# Swaps in a minibinder against a DUF2059 domain-containing protein

The target is a bacterial DUF2059 domain-containing protein.

Target sequence: MDIDYSKIEAELVEELALAGLPQPKREELLGKMLEALLKRIFMDTMERLGEKGMTEYESLIETEPSEAAVGKFLEEHIPNYGAFVQDIVDQFKKDIKAVAA

Starting binder: EEEERLDRDLENDLKSERLEFFLLRLMGSQDEKMRRLNGRRFDRTRDLSDTFDDFRRFFRDFFGDDDDDD

In silico complex, binder last:
């Protein structure tokens, strides 16, 4: 999965014009944005998995799996998971840009 | 020049306040959604918030920073 977290952070700074904020405030807002984004990705993933998929995911996590094993599980249940996540990221950025305008 | 600087400072303050308010409301809405998802589960001894914490660690590692933190 090719999600570049540093790129998303940089895009938020540029697209929302956050460079003019004091660094502590900018970092605080970015942290909240990324947390909200990750939580959105999680909840949409769980909804797509459904009740059975959520149970299987939780069972997998209890085995302390590798990153590759988790990625394989997600791709098996949500084909083209990278695109699924990217769509969420794109919509999140649109929502936030509308507020910052 | 000074008026332009003050205008930019005001605009930045208003933007910051709008973003903070939006994020506060969004986080509250997400908490409500999390509760609804958690209520759909048969076994409630493990909370979805715990599952999200595990997911958060996976996503940090998955995004490709391989440096280990102790």
């Amino acid at each position: 999965m090719d999600i570049d977290y540093s790129k998303i952070e940089a895009e938020l700074v540029e697209e929302l014009a956050l460079a003019g904020l004091p660094q502590p405030k900018r970092e605080e807002l970015l942290g909240k944005m990324l947390e909200a984004l990750l939580k959105r990705i999680f909840m949409d993933t769980m909804e797509r998995l459904g009740e059975k998929g959520m149970t299987e995911y939780e069972s997998l996590i209890e085995t302390e799996p590798s990153e590759a094993a988790v990625g394989k599980f997600l791709e098996e249940h949500i084909p083209n998971y990278g695109a699924f996540v990217q769509d969420i990221v794109d919509q999140f950025k649109k929502d936030i840009k509308a507020v910052a305008a | 020049e000074e008026e332009e600087r003050l205008d930019r400072d005001l605009e930045n303050d208003l933007k910051s306040e709008r973003l903070e308010f939006f994020l506060l409301r969004l986080m509250g809405s997400q908490d409500e959604k999390m509760r609804r998802l958690n209520g759909r589960r048969f076994d409630r001894t493990r909370d979805l918030s715990d599952t999200f914490d595990d997911f958060r660690r996976f996503f940090r590692d998955f995004f490709g920073d391989d440096d280990d933190d102790d």

All structures and binding outcomes here come from computed models of the complex, not from measurements.

## Proline in place of Asp61

This swap in the binder's second helix leaves predicted binding essentially unchanged, so the starting design remains the baseline. Asp61 lies against the target's like-charged Glu67, whereas proline only grazes target Tyr5. Removing the apparent repulsion brings no net benefit.

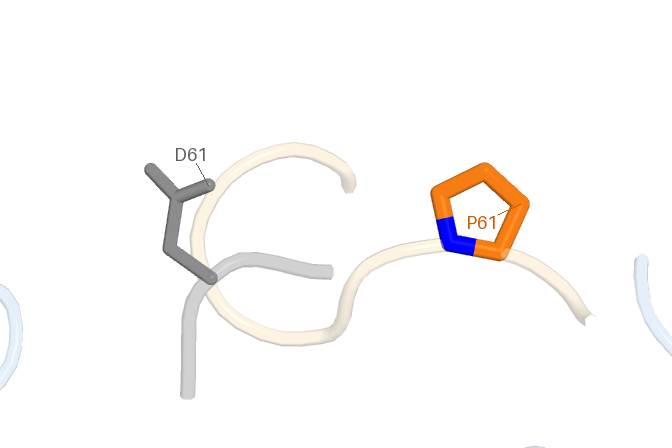
Proline (new, orange) in place of Asp61 (old, gray), with the old binder overlaid on the new pose; target residues, blue elsewhere, are too distant to draw. Here and below, any dashes link polar atoms that lie close in one sampled model; the text counts only contacts that most of the models share.

## Serine in place of Glu1, asparagine in place of Glu2, isoleucine in place of Met34

The design ranks higher and becomes the baseline. Binder positions 1 and 2 make no lasting target contact before or after. In the first helix, Met34 touches target Lys39, Phe42 and Met43, while isoleucine keeps only Met43. Elsewhere, binder Glu20 gains a salt bridge to target Lys32. No single swap can be credited.

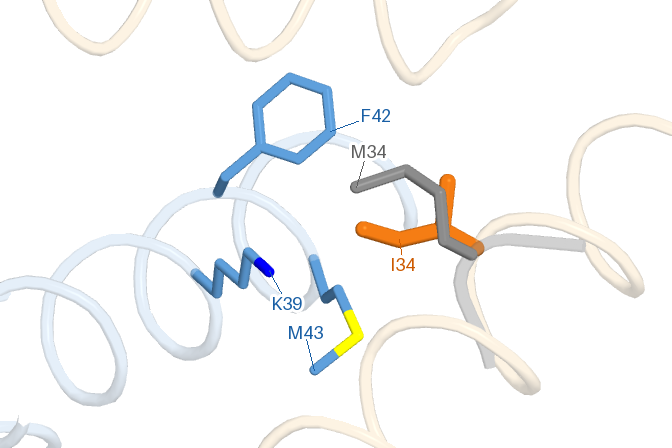
Isoleucine in place of Met34, beside target Lys39, Phe42 and Met43.

## Lysine in place of Ile34, glutamine in place of Asp43, leucine in place of Arg46

Predicted binding is greatly reduced, and the swaps are dropped. In the baseline, Ile34 rests on target Met43 and the loop's Arg46 on target Glu58. Adding charge at the first site or removing it at the second may be costly, but the new complex is too uncertain to interpret.

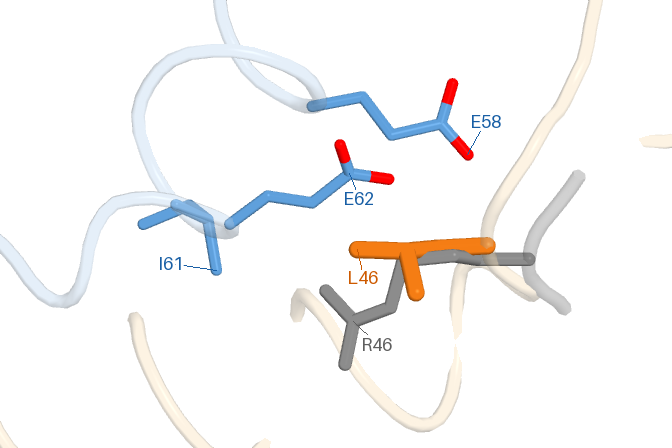
Leucine in place of Arg46, near target Glu58, Ile61 and Glu62.

## Arginine in place of Phe58

The ranking hardly moves, and the baseline stays. Phe58, in the second helix, lies against target Glu67 and Val70. Arginine instead meets target Pro65 and hydrogen-bonds to its backbone, perhaps an even exchange.

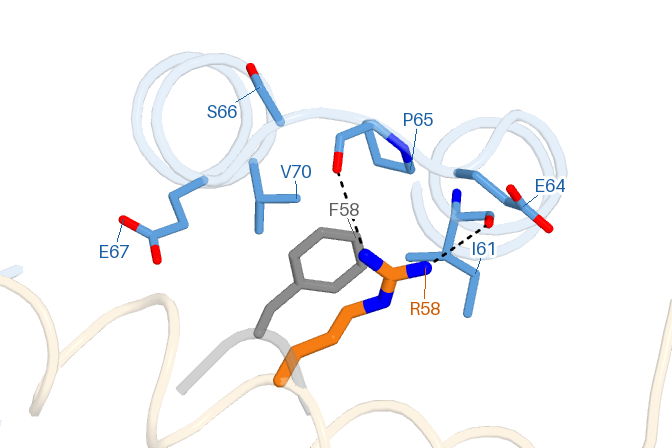
Arginine in place of Phe58, with target Pro65, Glu67 and Val70.

## Phenylalanine in place of Arg56

This design ranks lower and is set aside. Arg56 forms a salt bridge with target Glu35 and touches target Leu38. The ring contacts both but cannot pair with a charge, so it may suit this partly acidic surface less well.

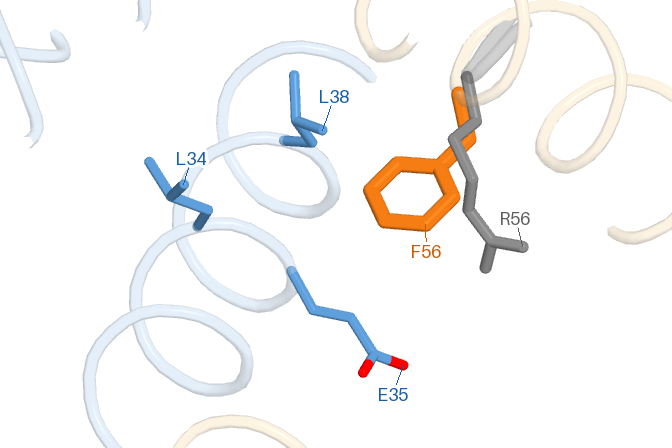
Phenylalanine in place of Arg56, beside target Leu34, Glu35 and Leu38.

## Alanine in place of Ser16, isoleucine in place of Met27, leucine in place of Gln30

Predicted binding is improved, and all three first-helix swaps enter the baseline. Where Ser16 and Met27 only brush the target, alanine settles against its Leu21 and Lys25, and isoleucine against its Lys32, Glu35 and Ala36. Leucine gives up glutamine's hydrogen bond to the target Ala36 backbone and lies across target Ala36, Lys39 and Arg40.

Closer nonpolar packing, partly on the carbon stems of charged side chains, plausibly explains the joint gain. Binder Arg56 loses its salt bridge, so that pairing appears dispensable.

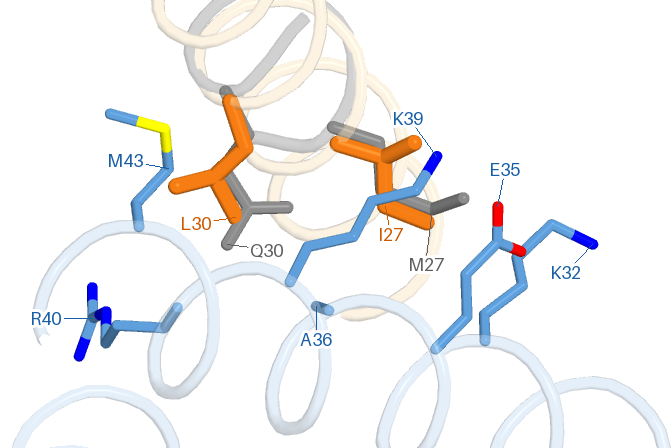
Leucine in place of Gln30 and isoleucine in place of Met27, along target Lys32, Glu35, Ala36, Lys39 and Arg40.

## Threonine in place of Asn12, phenylalanine in place of Leu19, valine in place of Ile34

The trio ranks far lower and is discarded. Leu19 sits among target Leu29, Met33, Ile96, Val99 and Ala100. Phenylalanine adds target Leu16 and Leu18 but loses Val99, while threonine loses target Gly20 and valine loses target Phe42. The ring may fit poorly, though this trial cannot separate the three effects.

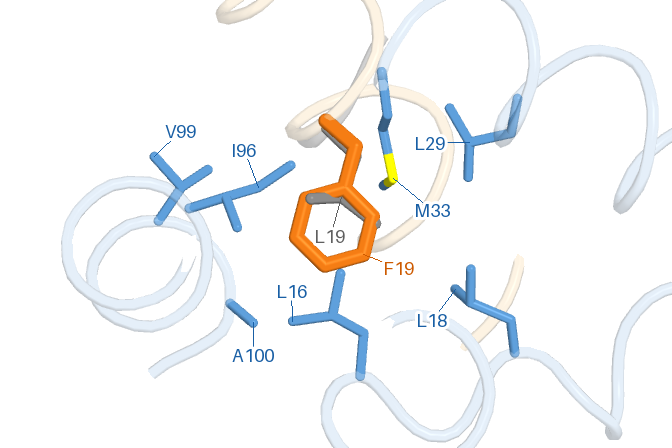
Phenylalanine in place of Leu19, among target Leu16, Leu18, Leu29, Met33 and Ile96.

## Phenylalanine in place of Ile34, asparagine in place of Phe55, glutamate in place of Asp61

Together these swaps reduce predicted binding, and none is kept. Phe55 covers target Ile41 and Phe42; asparagine releases Ile41 and hydrogen-bonds to target Tyr57. Binder position 34 loses target Phe42, and position 61 loses target Glu67. The lost hydrophobic packing may outweigh the new bond.

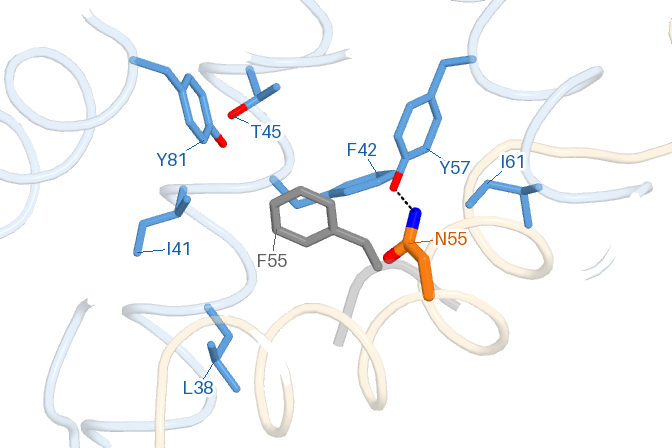
Asparagine in place of Phe55, near target Ile41, Phe42 and Tyr57.

## Glutamine in place of Asp31

With predicted binding about the same, the baseline stands. Aspartate forms a salt bridge with target Lys39, whereas glutamine simply leans on it. The charge pair seems replaceable.

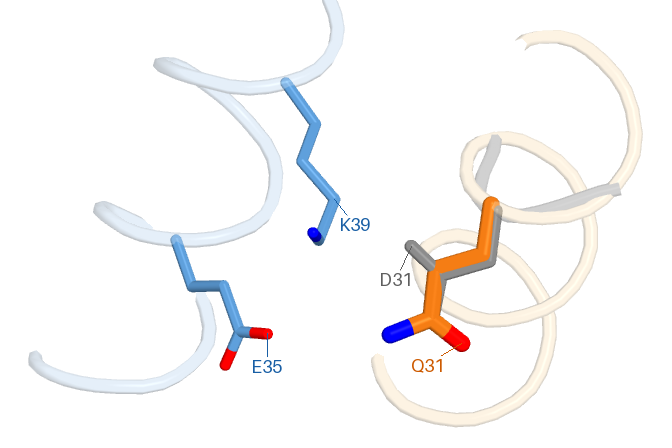
Glutamine in place of Asp31, beside target Glu35 and Lys39.

## Aspartate in place of Glu20, isoleucine in place of Leu26, histidine in place of Leu37

This variant ranks much lower and is not retained. The shorter acid moves its salt bridge from target Lys25 to Lys32 while staying near the target's like-charged Glu28. Isoleucine scarcely reaches target Ala36, which Leu26 rests on. Histidine keeps target Met54 but loses Met43. Looser packing along the first helix could be responsible.

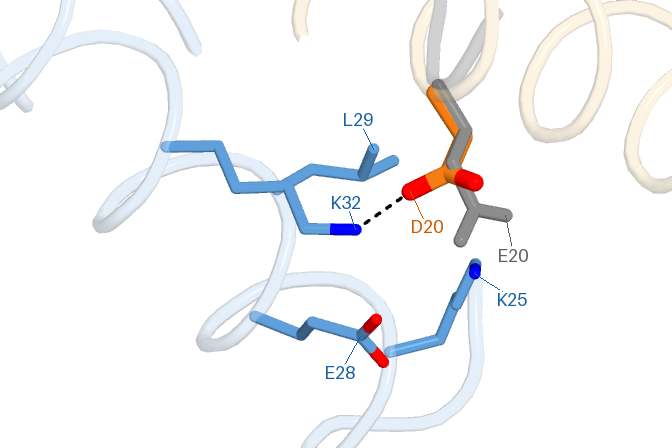
Aspartate in place of Glu20, with target Lys25, Glu28 and Lys32.

## Phenylalanine in place of Lys15, leucine in place of Phe63, tyrosine in place of Asp66

The result is roughly level with the baseline, which is kept. Phenylalanine trades lysine's hydrogen bonds to the backbone of target Leu16 and Ala17 for contact with target Leu18. Binder position 63 shifts from the target's first three residues to its Tyr5, and tyrosine reaches target Glu9 where aspartate has no regular partner. Gains and losses may cancel.

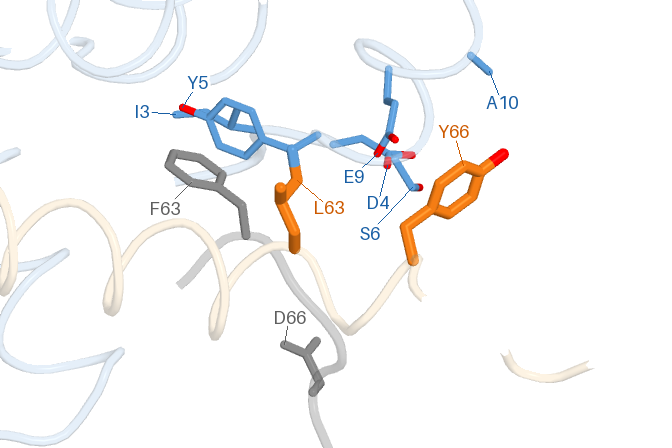
Leucine in place of Phe63 and tyrosine in place of Asp66, with the old binder overlaid, near target Ile3, Tyr5 and Glu9.

## Isoleucine in place of Phe22, histidine in place of Phe52, methionine in place of Phe59

Predicted binding is reduced, so all three phenylalanines stay. Binder position 22 still touches target Val99, but position 52 loses target Leu38 and position 59 loses target Tyr5. Either loss might contribute, as might contacts lost elsewhere.

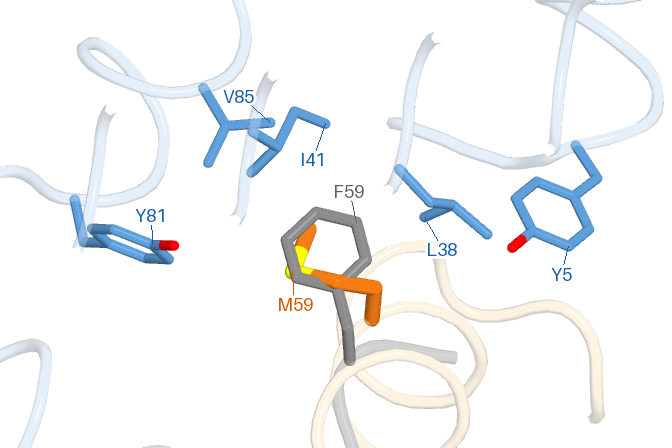
Methionine in place of Phe59, among target Tyr5, Leu38, Ile41 and Val85.

## Phenylalanine in place of Leu19

Alone, this swap ranks lower and is rejected. Of leucine's target partners, the ring retains only Met33 and Val99. Nearby, binder Lys15 and Arg18 lose hydrogen bonds to the backbone of target Ala17 and Ala101, respectively. The bulkier side chain probably unsettles its neighbors, which may explain part of the larger fall when it accompanies two other swaps.

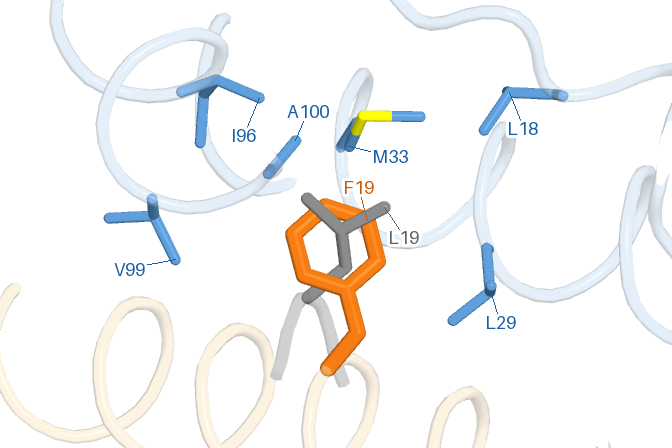
Phenylalanine in place of Leu19, with target Leu29, Met33, Ile96 and Val99.

## Methionine in place of Phe52

The swap reduces predicted binding, leaving the baseline as it is. Methionine keeps target Lys39 and Phe42 but, like histidine earlier, loses target Leu38. A broad nonpolar ring seems better able to span all three.

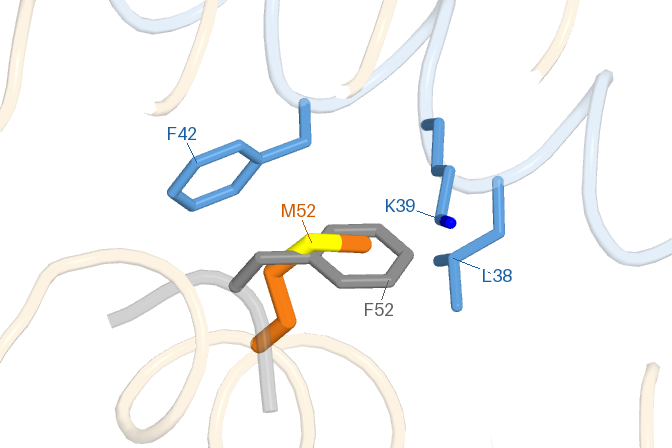
Methionine in place of Phe52, against target Leu38, Lys39 and Phe42.

## Arginine in place of Lys15, asparagine in place of Arg18, glutamine in place of Phe42

No clear change in rank follows, and the swaps are not adopted. Arg15 keeps the hydrogen bond to target Ala17 but not Leu16. Asparagine loses Arg18's bonds to the backbone of target Val99, Ala100 and Ala101. In the loop, binder position 42 goes from grazing target Glu51 to a backbone hydrogen bond with it. Arg18 appears expendable, at least in this combination.

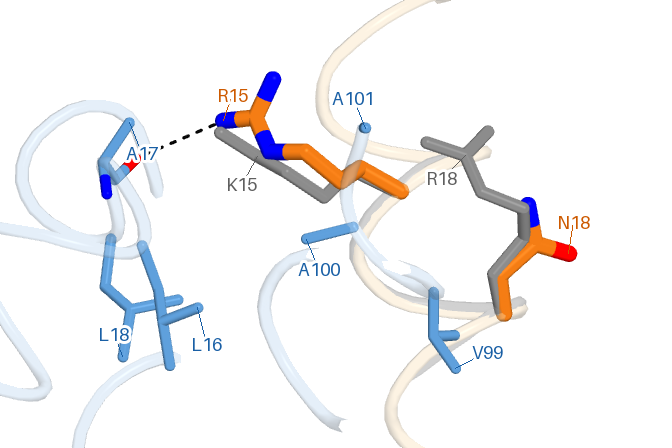
Arginine in place of Lys15 and asparagine in place of Arg18, near target Leu16, Ala17, Val99 and Ala100.

## Glutamate in place of Leu26

Predicted binding is improved, and glutamate joins the baseline. Leucine rests on target Ala36, whereas glutamate forms a salt bridge with target Arg40. This lone swap earns the credit, probably through charge pairing, although binder Asp43 also gains a backbone hydrogen bond to target Glu51.

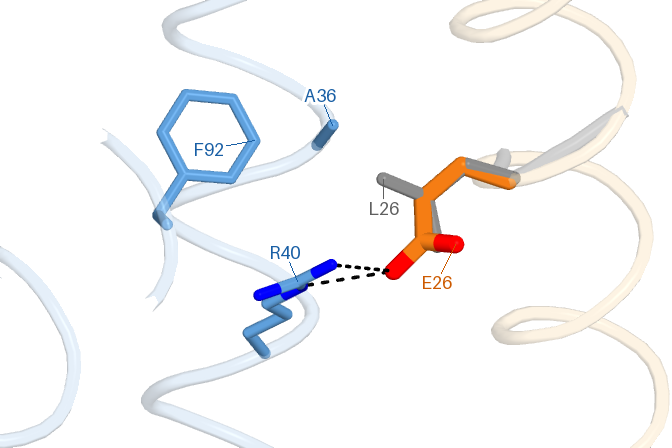
Glutamate in place of Leu26, beside target Ala36, Arg40 and Phe92.

## Glutamine in place of Phe59

The design ranks about the same, so phenylalanine remains. Glutamine keeps target Tyr5 and Leu38 but loses target Met1. Binder Phe55 and Arg56 gain contact with that leucine, possibly compensating.

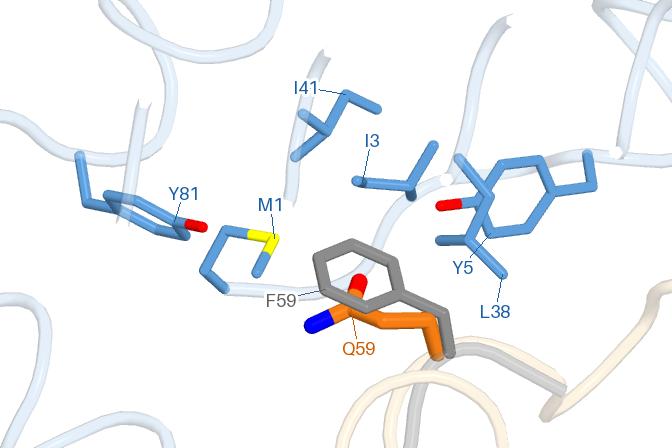
Glutamine in place of Phe59, near target Met1, Tyr5 and Leu38.

## What this target wants from a binder

The best design overall: SNEERLDRDLENDLKAERLEFFLLREIGSLDEKIRRLNGRRFDRTRDLSDTFDDFRRFFRDFFGDDDDDD

It carries Ser1, Asn2, Ala16, Glu26, Ile27, Leu30 and Ile34, ranks far higher than the start, and has a confidently predicted interface.

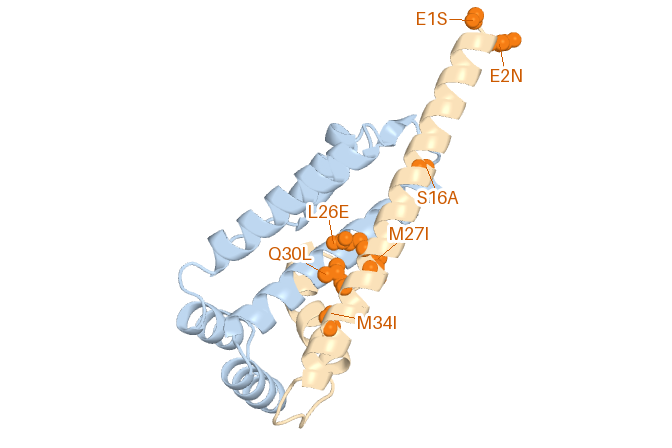
The final complex, with the target pale blue, the binder pale orange and the changed side chains as orange spheres.

The predictions favor aliphatic packing along the binder's first helix. Leu19 fits among target Leu29, Met33 and Ile96, with binder Leu23 alongside. Binder Ala16, Ile27 and Leu30 help as a group, and an acid at position 26 complements target Arg40. On the second helix, the models prefer phenylalanine at 52, spanning target Leu38, Lys39 and Phe42, and, less certainly, at 55. Binder positions 31, 58, 59 and 61 each tolerate the single swap tried.

The predictions argue against phenylalanine at binder positions 19 and 56, and against giving it up at 52. Lysine at 34, leucine at 46, aspartate at 20 and histidine at 37 also warrant caution, though each appears only within an unfavorable combination.